# Tuning an antibody against a bacterial DUF6429 protein

The target is a bacterial DUF6429 domain-containing protein, or possibly one domain of it: MRCDEDKVNDAVLALLMLTAHEEGEFAARAWKGHDWDVLNRLHEKGFIGDPVSKAKSVLLTPAGLAKGRKLFEELFAKPS

The starting binder is an antibody Fv, with heavy and light variable domains: VH: QVQLQESGPGLVKPSETLSLTCTVSGFTVEYNNNHWVRQAPGKGLEWLGVIFIDGTIKYNTPFTSRLTISVDTSKNQFSLKLSSVTAADTAVYYCARQKLFGLDHWGQGTLVTVSS VL: EIVLTQSPDFQSVTPKEKVTITCRASQSVSFSLHWYQQKPDQSPKLLIKHGDELDSGIPSRFSGSGSGTDFTLTINSLEAEDAATYYCQQDYKLPPTFGQGTKLEIK

Co-folded model of the target and the binder:
Amino acid sequence: MRCDEDKVNDAVLALLMLTAHEEGEFAARAWKGHDWDVLNRLHEKGFIGDPVSKAKSVLLTPAGLAKGRKLFEELFAKPS
Amino acid sequence: QVQLQESGPGLVKPSETLSLTCTVSGFTVEYNNNHWVRQAPGKGLEWLGVIFIDGTIKYNTPFTSRLTISVDTSKNQFSLKLSSVTAADTAVYYCARQKLFGLDHWGQGTLVTVSS
Amino acid sequence: EIVLTQSPDFQSVTPKEKVTITCRASQSVSFSLHWYQQKPDQSPKLLIKHGDELDSGIPSRFSGSGSGTDFTLTINSLEAEDAATYYCQQDYKLPPTFGQGTKLEIK
């Protein structure tokens, strides 16, 4: 199956917002339950901290939170 | 190489406006959180405010009525204005970048003295 | 606002000794606690981010631990160049706040 990697990255970043926890003003944690290659690409783009660790969560960066919140609103928020 | 440089007048009269510009290189202001922090002589660090990557601006509570932070993306700069200054505003003023976690790069700092 | 209290305020230390600096928050800051080093007449330098991760280029003799309210910065084998003031800083809630600082001097 051929995929648009940018759209896949966006979808996963938005899905990370569903499990955002310990959310502070400048960072949050989210569960790692996603494709490894996508997590690596999100890290390379600066949206999450390094996913290579024994923790079951990743850190969302300031850029990741900003884009993730926007994408979540676009993809999942109910129309008002 | 990532660099930040504060610039502006080092002496400001009481009741006037302190105005500083941070010029950056090695990154673009619009893709980072950009902060201002100050340090009174012999004292600790005090956070002043931030302009977030999404353009939202937040100020430390005591400064909300006096402080303005702005960005000029065409010059790769962000700026601080603090109105109605007093001697208590005498400090070294730092600009700092947050790309990921923490303030990972700081300017060299500029001393601003408020004196008649 | 979240108050960060460091201990000690000041410590005179001998090279090659282990140094421990603590930071206690008035309420939980989760993992959002960072450590900075400031040498005289210099700007602060990020050492440790989110409690336990060394920033790029920081020597491995530095380490951090803790979460929630109690955090520790450790220098395992102090070098002369480590004489500085150390600050913890939280950015969990607005406004971000700094500890009062811990000054290390060489005996």
């Amino acid at each position: 199956m051929r995929c648009d990697e940018d759209k896949v990255n966006d979808a996963v970043l938005a899905l990370l917002m569903l499990t955002a926890h310990e959310e502070g003003e400048f960072a949050a944690r989210a569960w790692k339950g996603h494709d490894w290659d996508v997590l690596n690409r999100l890290h390379e783009k600066g949206f999450i901290g390094d996913p290579v660790s024994k923790a079951k969560s990743v850190l969302l960066t300031p850029a990741g939170l900003a884009k993730g919140r926007k994408l979540f609103e676009e993809l999942f928020a109910k129309p008002s | 190489q990532v660099q930040l440089q504060e610039s502006g007048p080092g002496l400001v009269k009481p009741s006037e406006t302190l105005s500083l510009t941070c010029t950056v290189s090695g990154f673009t202001v619009e893709y980072n959180n950009n902060h201002w922090v100050r340090q009174a002589p012999g004292k600790g660090l005090e956070w002043l405010g931030v302009i977030f990557i999404d353009g939202t601006i937040k100020y430390n509570t005591p400064f909300t009525s006096r402080l303005t932070i702005s960005v000029d993306t065409s010059k790769n700069q962000f700026s601080l204005k603090l109105s109605s200054v007093t001697a208590a505003d005498t400090a070294v003023y730092y600009c700092a970048r947050q790309k990921l976690f923490g303030l990972d790069h700081w300017g060299q700092g500029t001393l601003v003295t408020v004196s008649s | 606002e979240i108050v960060l209290t460091q201990s000690p305020d000041f410590q005179s230390v001998t090279p090659k000794e282990k140094v421990t600096i603590t930071c206690r928050a008035s309420q939980s800051v989760s993992f959002s606690l960072h450590w900075y080093q400031q040498k005289p007449d210099q700007s602060p330098k990020l050492l440790i981010k989110h409690g336990d991760e060394l920033d790029s280029g920081i020597p491995s003799r530095f380490s951090g631990s803790g979460s929630g309210t109690d955090f520790t910065l450790t220098i395992n084998s102090l070098e002369a160049e480590d004489a500085a003031t150390y600050y913890c800083q939280q950015d969990y809630k607005l406004p971000p706040t700094f500890g009062q600082g811990t000054k290390l001097e060489i005996k």

The site combines loops, strands and a helix. One target loop runs from E22 to A27, placing the acidic E22, E23 and E25 alongside the aromatic F26. Strand residues A28, R29, L59 and L60 adjoin it, together with G46, G49 and T61 from other loops. The helix contributes P62, A63 and A66.

Antibody residues carry the prefix H: or L: for the heavy or light chain, while target residues have none. Numbering is sequential along each chain, not by an antibody scheme. All the structures and binding changes here come from a computational model, and none is measured. Each design mutates the best sequence so far, called the template, and is compared with it.

## Design 1: H:D54Y

Carrying H:D54Y, the antibody is predicted to bind about as well as the starting template. The aspartate in CDR-H2 has no consistent contact with the target, whereas tyrosine is long enough to reach A66 and K67. Covering this extra surface apparently adds little, perhaps because it lies at the rim of the site. The template keeps its aspartate.

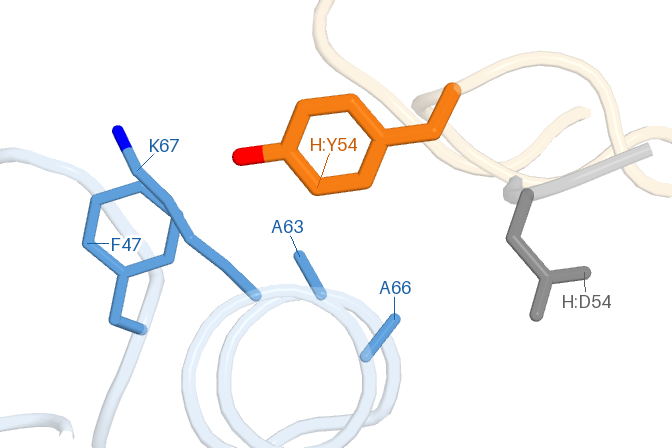
H:D54Y near target F47, A63, A66 and K67, with the old side chain in gray, the new one in orange and target residues in blue. Dashes in these pictures mark polar contacts in a single prediction; the text counts only contacts that most of the models share.

## Design 2: L:F31D and L:Y92N

Our model estimates that L:F31D and L:Y92N together greatly diminish binding. In the template, L:F31 of CDR-L1 lies across A27, A28, R29 and L59. L:Y92 of CDR-L3 rests on G24, and its backbone forms a hydrogen bond with the backbone of E25.

The mutant cannot be placed reliably on the target, so its contacts are unknown. Trading two broad rings for short polar groups plausibly removes much of the light chain's packing, although the cost cannot be divided between the mutations. Neither is kept.

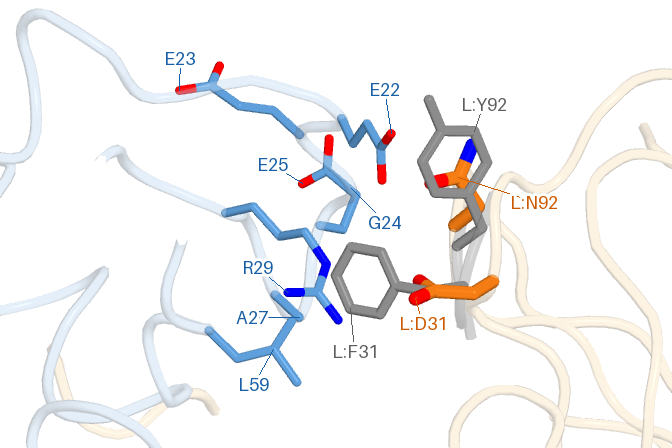
L:F31D and L:Y92N, shown with target E22, E23, G24, E25, A27, R29 and L59.

## Design 3: L:D91I and L:L94V

The prediction for L:D91I with L:L94V is that the antibody binds far worse. Both original CDR-L3 residues touch F26, and L:L94 also meets E25. Isoleucine and valine might seem natural partners for a phenyl ring, but both branch close to the backbone and may fit this loop poorly. With no trustworthy structure of the mutant complex, that remains a guess. The template is unchanged.

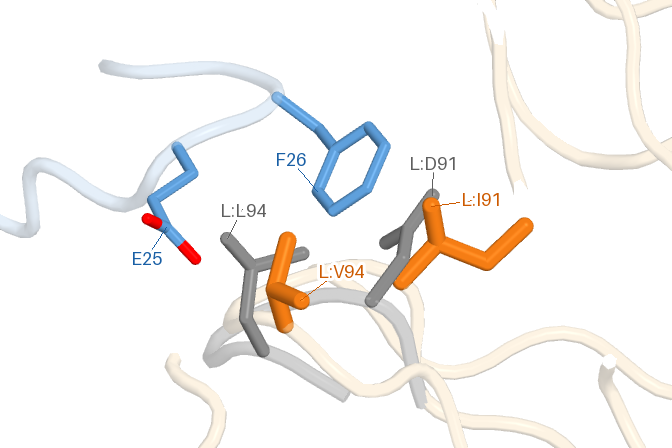
L:D91I and L:L94V beside target E25 and F26.

## Design 4: L:S30F

L:S30F gives what is likely a better binder than the template, according to the model. Serine at this CDR-L1 position makes a hydrogen bond to E22. Phenylalanine gives up that bond and leans against the same glutamate, while L:Y92 gains a contact with E23.

Glutamate has nonpolar carbons beneath its charged tip, and covering them may be worth more than a hydrogen bond that water can also supply. This design becomes the template.

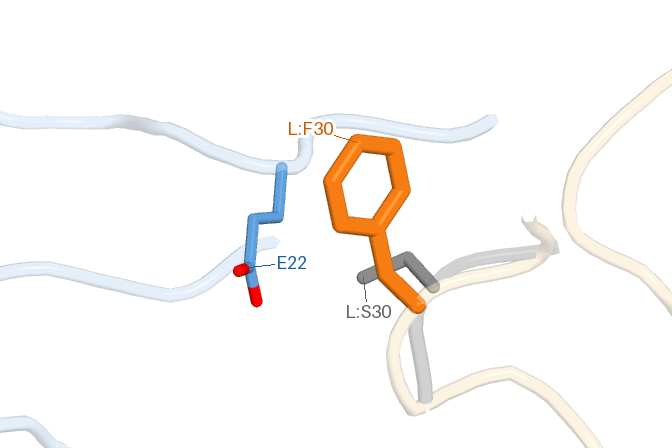
L:S30F next to target E22.

## Design 5: L:Y92W

Our model suggests that L:Y92W hinders recognition of the target. Tryptophan preserves the tyrosine's contacts with E23 and G24 and the backbone hydrogen bond to E25, and it reaches E22 as well. The contacts therefore do not explain the decline, though the larger ring may be awkward to accommodate beside this loop. Tyrosine stays.

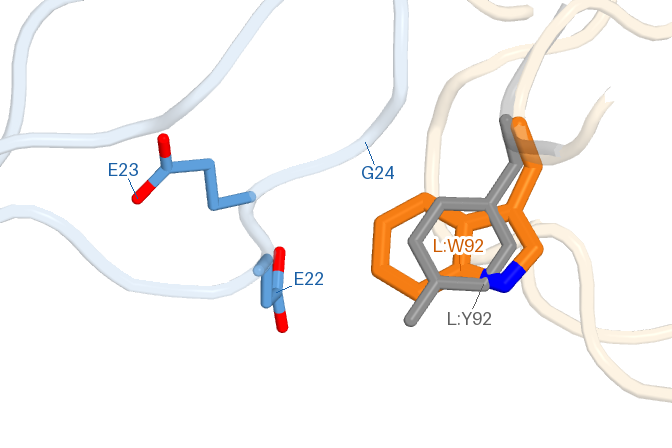
L:Y92W alongside target E22, E23 and G24.

## Design 6: H:Q98L

With H:Q98L, the antibody is expected to be a much stronger binder than the template. This CDR-H3 position touches F26 and P62 both before and after the mutation, so the difference probably lies in the chemistry of the contact.

Both partners are nonpolar rings that offer little to glutamine's amide, which pays a price for leaving water. Leucine supplies a hydrocarbon surface of similar size. The gain comes even though L:P96 loses its contact with F26, and H:Q98L joins L:S30F in the template.

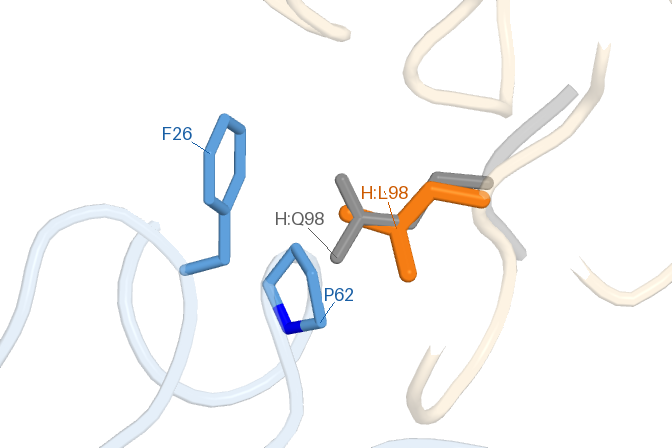
H:Q98L with target F26 and P62.

## Design 7: H:F52Y

For H:F52Y, the computed verdict is essentially unchanged binding. The CDR-H2 ring stays against F26, and the tyrosine now also touches E25 and forms a hydrogen bond with it. The new bond may only repay the cost of taking water away from both groups. The template retains phenylalanine.

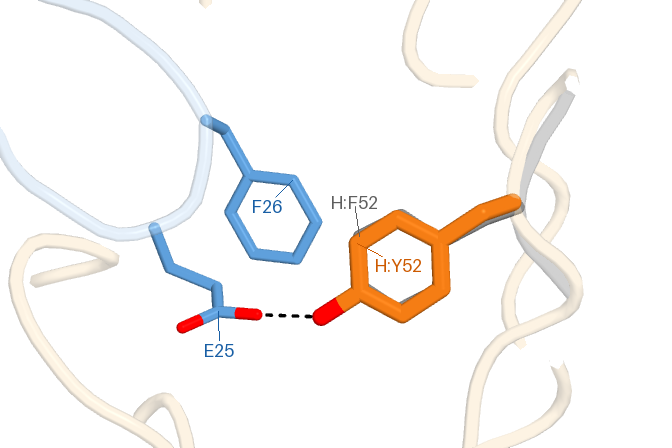
H:F52Y near target E25 and F26.

## Design 8: H:N33P and H:L100E

Pairing H:N33P with H:L100E likely improves on the template's modelled binding. In CDR-H1, asparagine only grazes F26 and P62, while proline settles against both. In CDR-H3, leucine touches G46 and T61, and glutamate keeps just the T61 contact.

Better nonpolar packing around F26 and P62 is an appealing explanation. However, glutamate could also suit a partly exposed position, and neither mutation is tested alone. Both go into the template.

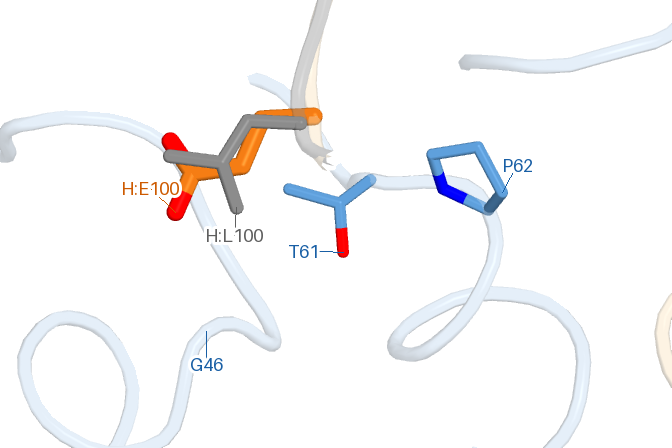
H:L100E, one mutation of the pair, with target G46, T61 and P62.

## Design 9: L:Y92L

The model suggests that L:Y92L has little effect on recognition. Leucine lets go of E23 but still rests on G24 and keeps the hydrogen bond to E25. Because that bond joins two backbones, it does not call for one particular side chain. An aromatic ring seems optional here, but with no gain, tyrosine remains in the template.

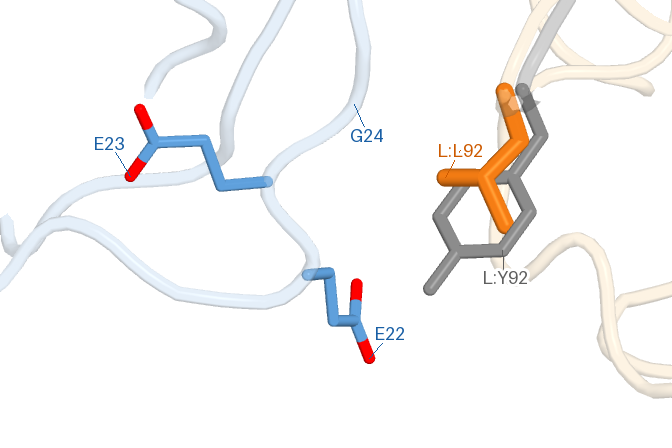
L:Y92L beside target E22, E23 and G24.

## Design 10: L:D91V

Carrying L:D91V, the antibody is predicted to be far weaker than the template. Valine touches F26 just as aspartate does, but the ring's other neighbors change: L:P96 regains contact, while H:P33 and H:V50 lose it.

This hints that L:D91 helps seat F26 against the heavy chain, and that a branched hydrophobic replacement disturbs the arrangement. Design 3, which includes isoleucine here, fits that reading. The aspartate is retained.

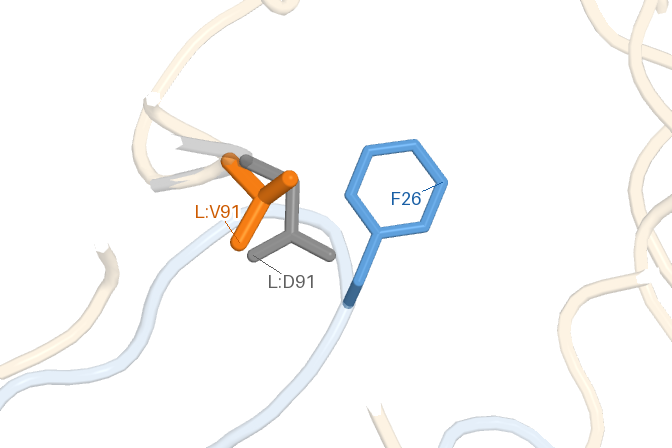
L:D91V next to target F26.

## Design 11: H:K99N

Our model estimates that H:K99N reduces binding. The lysine makes only glancing contact with T61 and P62, and asparagine brushes P62 alone. Such a small change in contact hardly accounts for the result. Lysine may help shape CDR-H3, or its positive charge may complement the acidic target from a distance. The mutation is dropped.

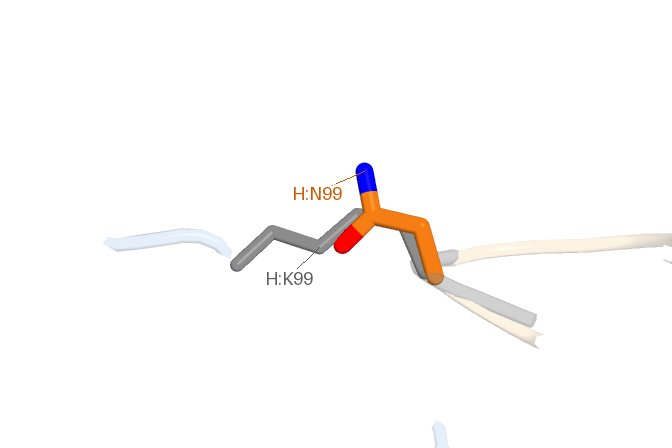
H:K99N, with no target residue close enough to be drawn.

## Design 12: H:F52N and H:F101I

The forecast for H:F52N plus H:F101I is much poorer binding. H:F101 in CDR-H3 spreads across A27, G49, L59, L60 and T61, but isoleucine reaches only L59. Asparagine at H:52 scarcely meets F26, and L:F31 also loses touch with L59.

The shrunken footprint at H:101 looks like the larger loss, since isoleucine cannot match the reach of a flat ring. That is an inference, because the two mutations arrive together. Both phenylalanines stay.

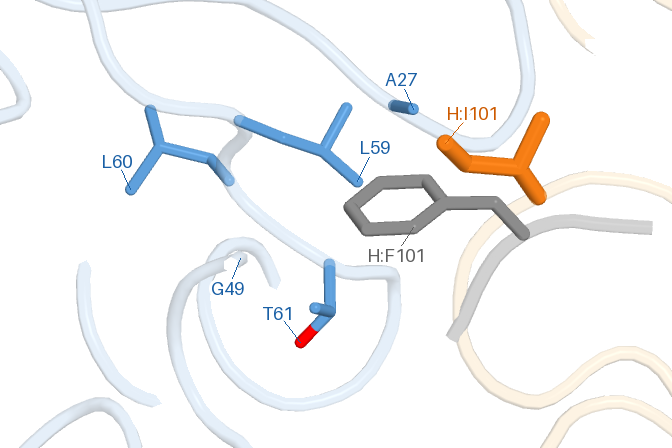
H:F101I, one mutation of the pair, with target A27, G49, L59, L60 and T61.

## Design 13: H:P33L and L:L94K

H:P33L and L:L94K together leave predicted binding on par with the template. Leucine at H:33 touches F26 and P62, as proline does. Lysine at L:94 stays beside E25 but gives up F26.

Elsewhere, H:K58 forms a salt bridge with E25 and L:P96 returns to F26, while H:I53 loses contact with P62. These gains and losses may cancel, or each mutation may simply be tolerated. Neither is carried forward.

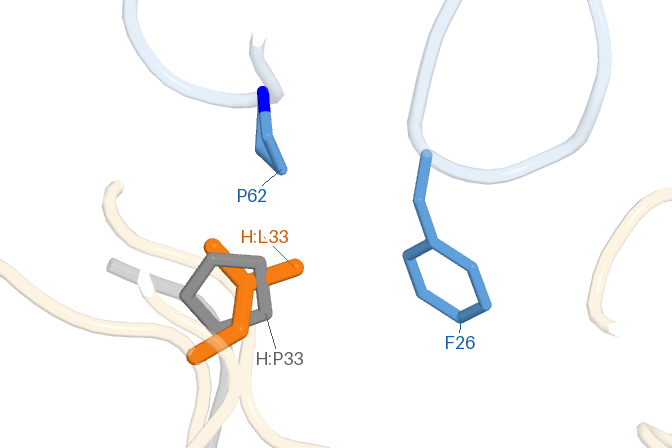
H:P33L, one mutation of the pair, near target F26 and P62.

## Design 14: L:F30T

Our model indicates that L:F30T leaves recognition about the same. Threonine lies against E22, as phenylalanine does. This refines the lesson of design 4, since a large ring appears unnecessary in the current template. The methyl group that distinguishes threonine from serine may offer enough nonpolar surface. The template keeps L:F30.

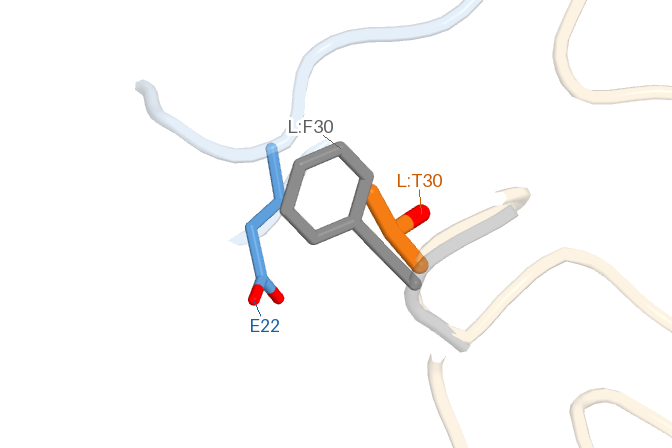
L:F30T beside target E22.

## Design 15: H:P33D and H:E100Y

With H:P33D and H:E100Y, the antibody is expected to bind more weakly than the template. Aspartate still touches F26 and P62, but it puts a charge against nonpolar rings. Tyrosine only skims G46, T61 and P62, whereas glutamate sits firmly against T61. L:P96 regains its contact with F26. Either the misplaced charge or the looser fit could be responsible, and both mutations are left behind.

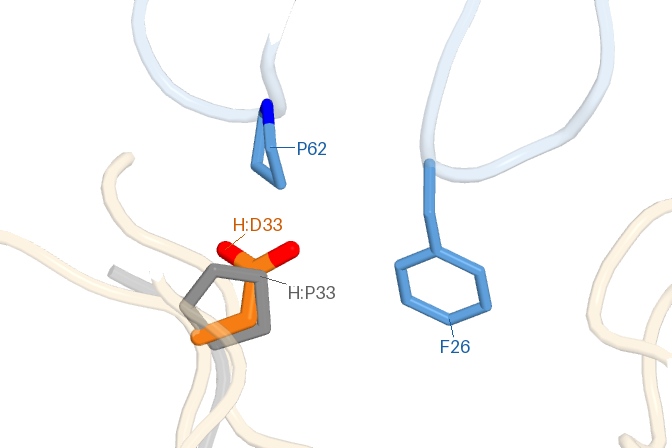
H:P33D, one mutation of the pair, with target F26 and P62.

## Design 16: H:F52I

The model estimates that H:F52I makes no appreciable difference to binding. Phenylalanine lies against F26, while isoleucine hardly reaches it, so close contact from this position seems dispensable. That strengthens the suspicion that H:F101I drives the loss in design 12, although asparagine at H:52 could carry a cost of its own. The template is unchanged.

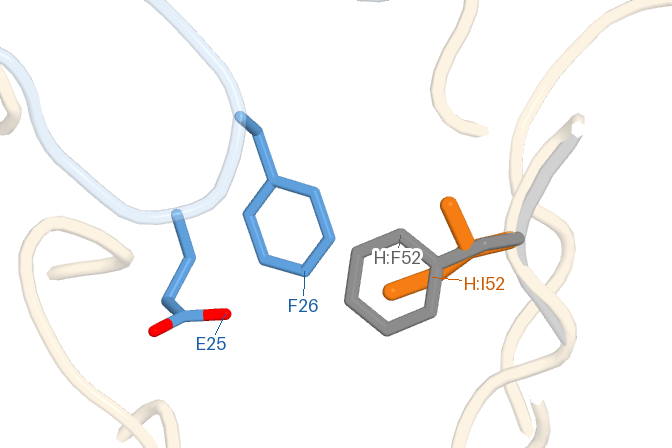
H:F52I near target E25 and F26.

## The best design and what the target wants

The best design is design 8, which carries L:S30F, H:Q98L, H:N33P and H:L100E: VH: QVQLQESGPGLVKPSETLSLTCTVSGFTVEYNPNHWVRQAPGKGLEWLGVIFIDGTIKYNTPFTSRLTISVDTSKNQFSLKLSSVTAADTAVYYCARLKEFGLDHWGQGTLVTVSS VL: EIVLTQSPDFQSVTPKEKVTITCRASQSVFFSLHWYQQKPDQSPKLLIKHGDELDSGIPSRFSGSGSGTDFTLTINSLEAEDAATYYCQQDYKLPPTFGQGTKLEIK

It is predicted to bind far better than the starting antibody, and its interface is modelled with confidence.

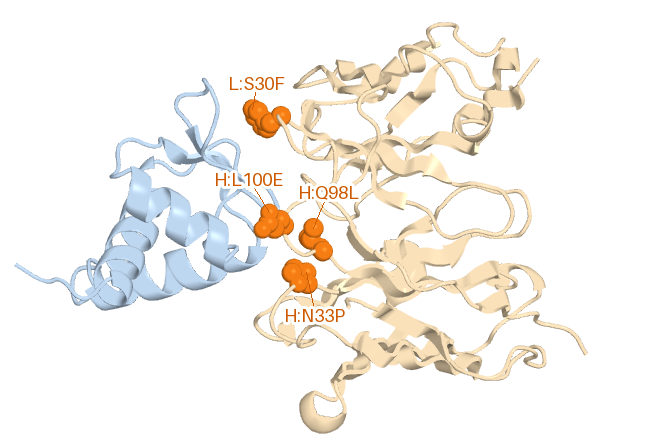
The whole final complex, with the target in pale blue, the binder in pale orange and side chains that differ from the start as orange spheres.

The predictions favor nonpolar side chains where the heavy chain meets target F26 and P62. Leucine at H:98 is the clearest case. Proline or leucine appears to suit H:33, though that evidence comes from paired mutations, as does the support for glutamate at H:100. H:H35, H:V50, H:F52, L:D91 and L:L94 complete the surroundings of F26.

Around A27 and L59, the predictions support keeping the broad rings of H:F101 and L:F31, again on the strength of paired mutations. The acidic loop allows more choice: phenylalanine or threonine at L:30, and tyrosine or leucine at L:92, with its backbone bond to E25. H:52 accepts phenylalanine, tyrosine or isoleucine.

The model disfavors branched hydrophobic replacements for L:D91, tryptophan at L:92, asparagine in place of H:K99, and the combination of H:D33 with H:Y100. Extra contacts alone, such as those of H:Y54 or H:Y52, bring no predicted benefit. The largest predicted gain comes from matching a side chain's chemistry to the surface it already touches.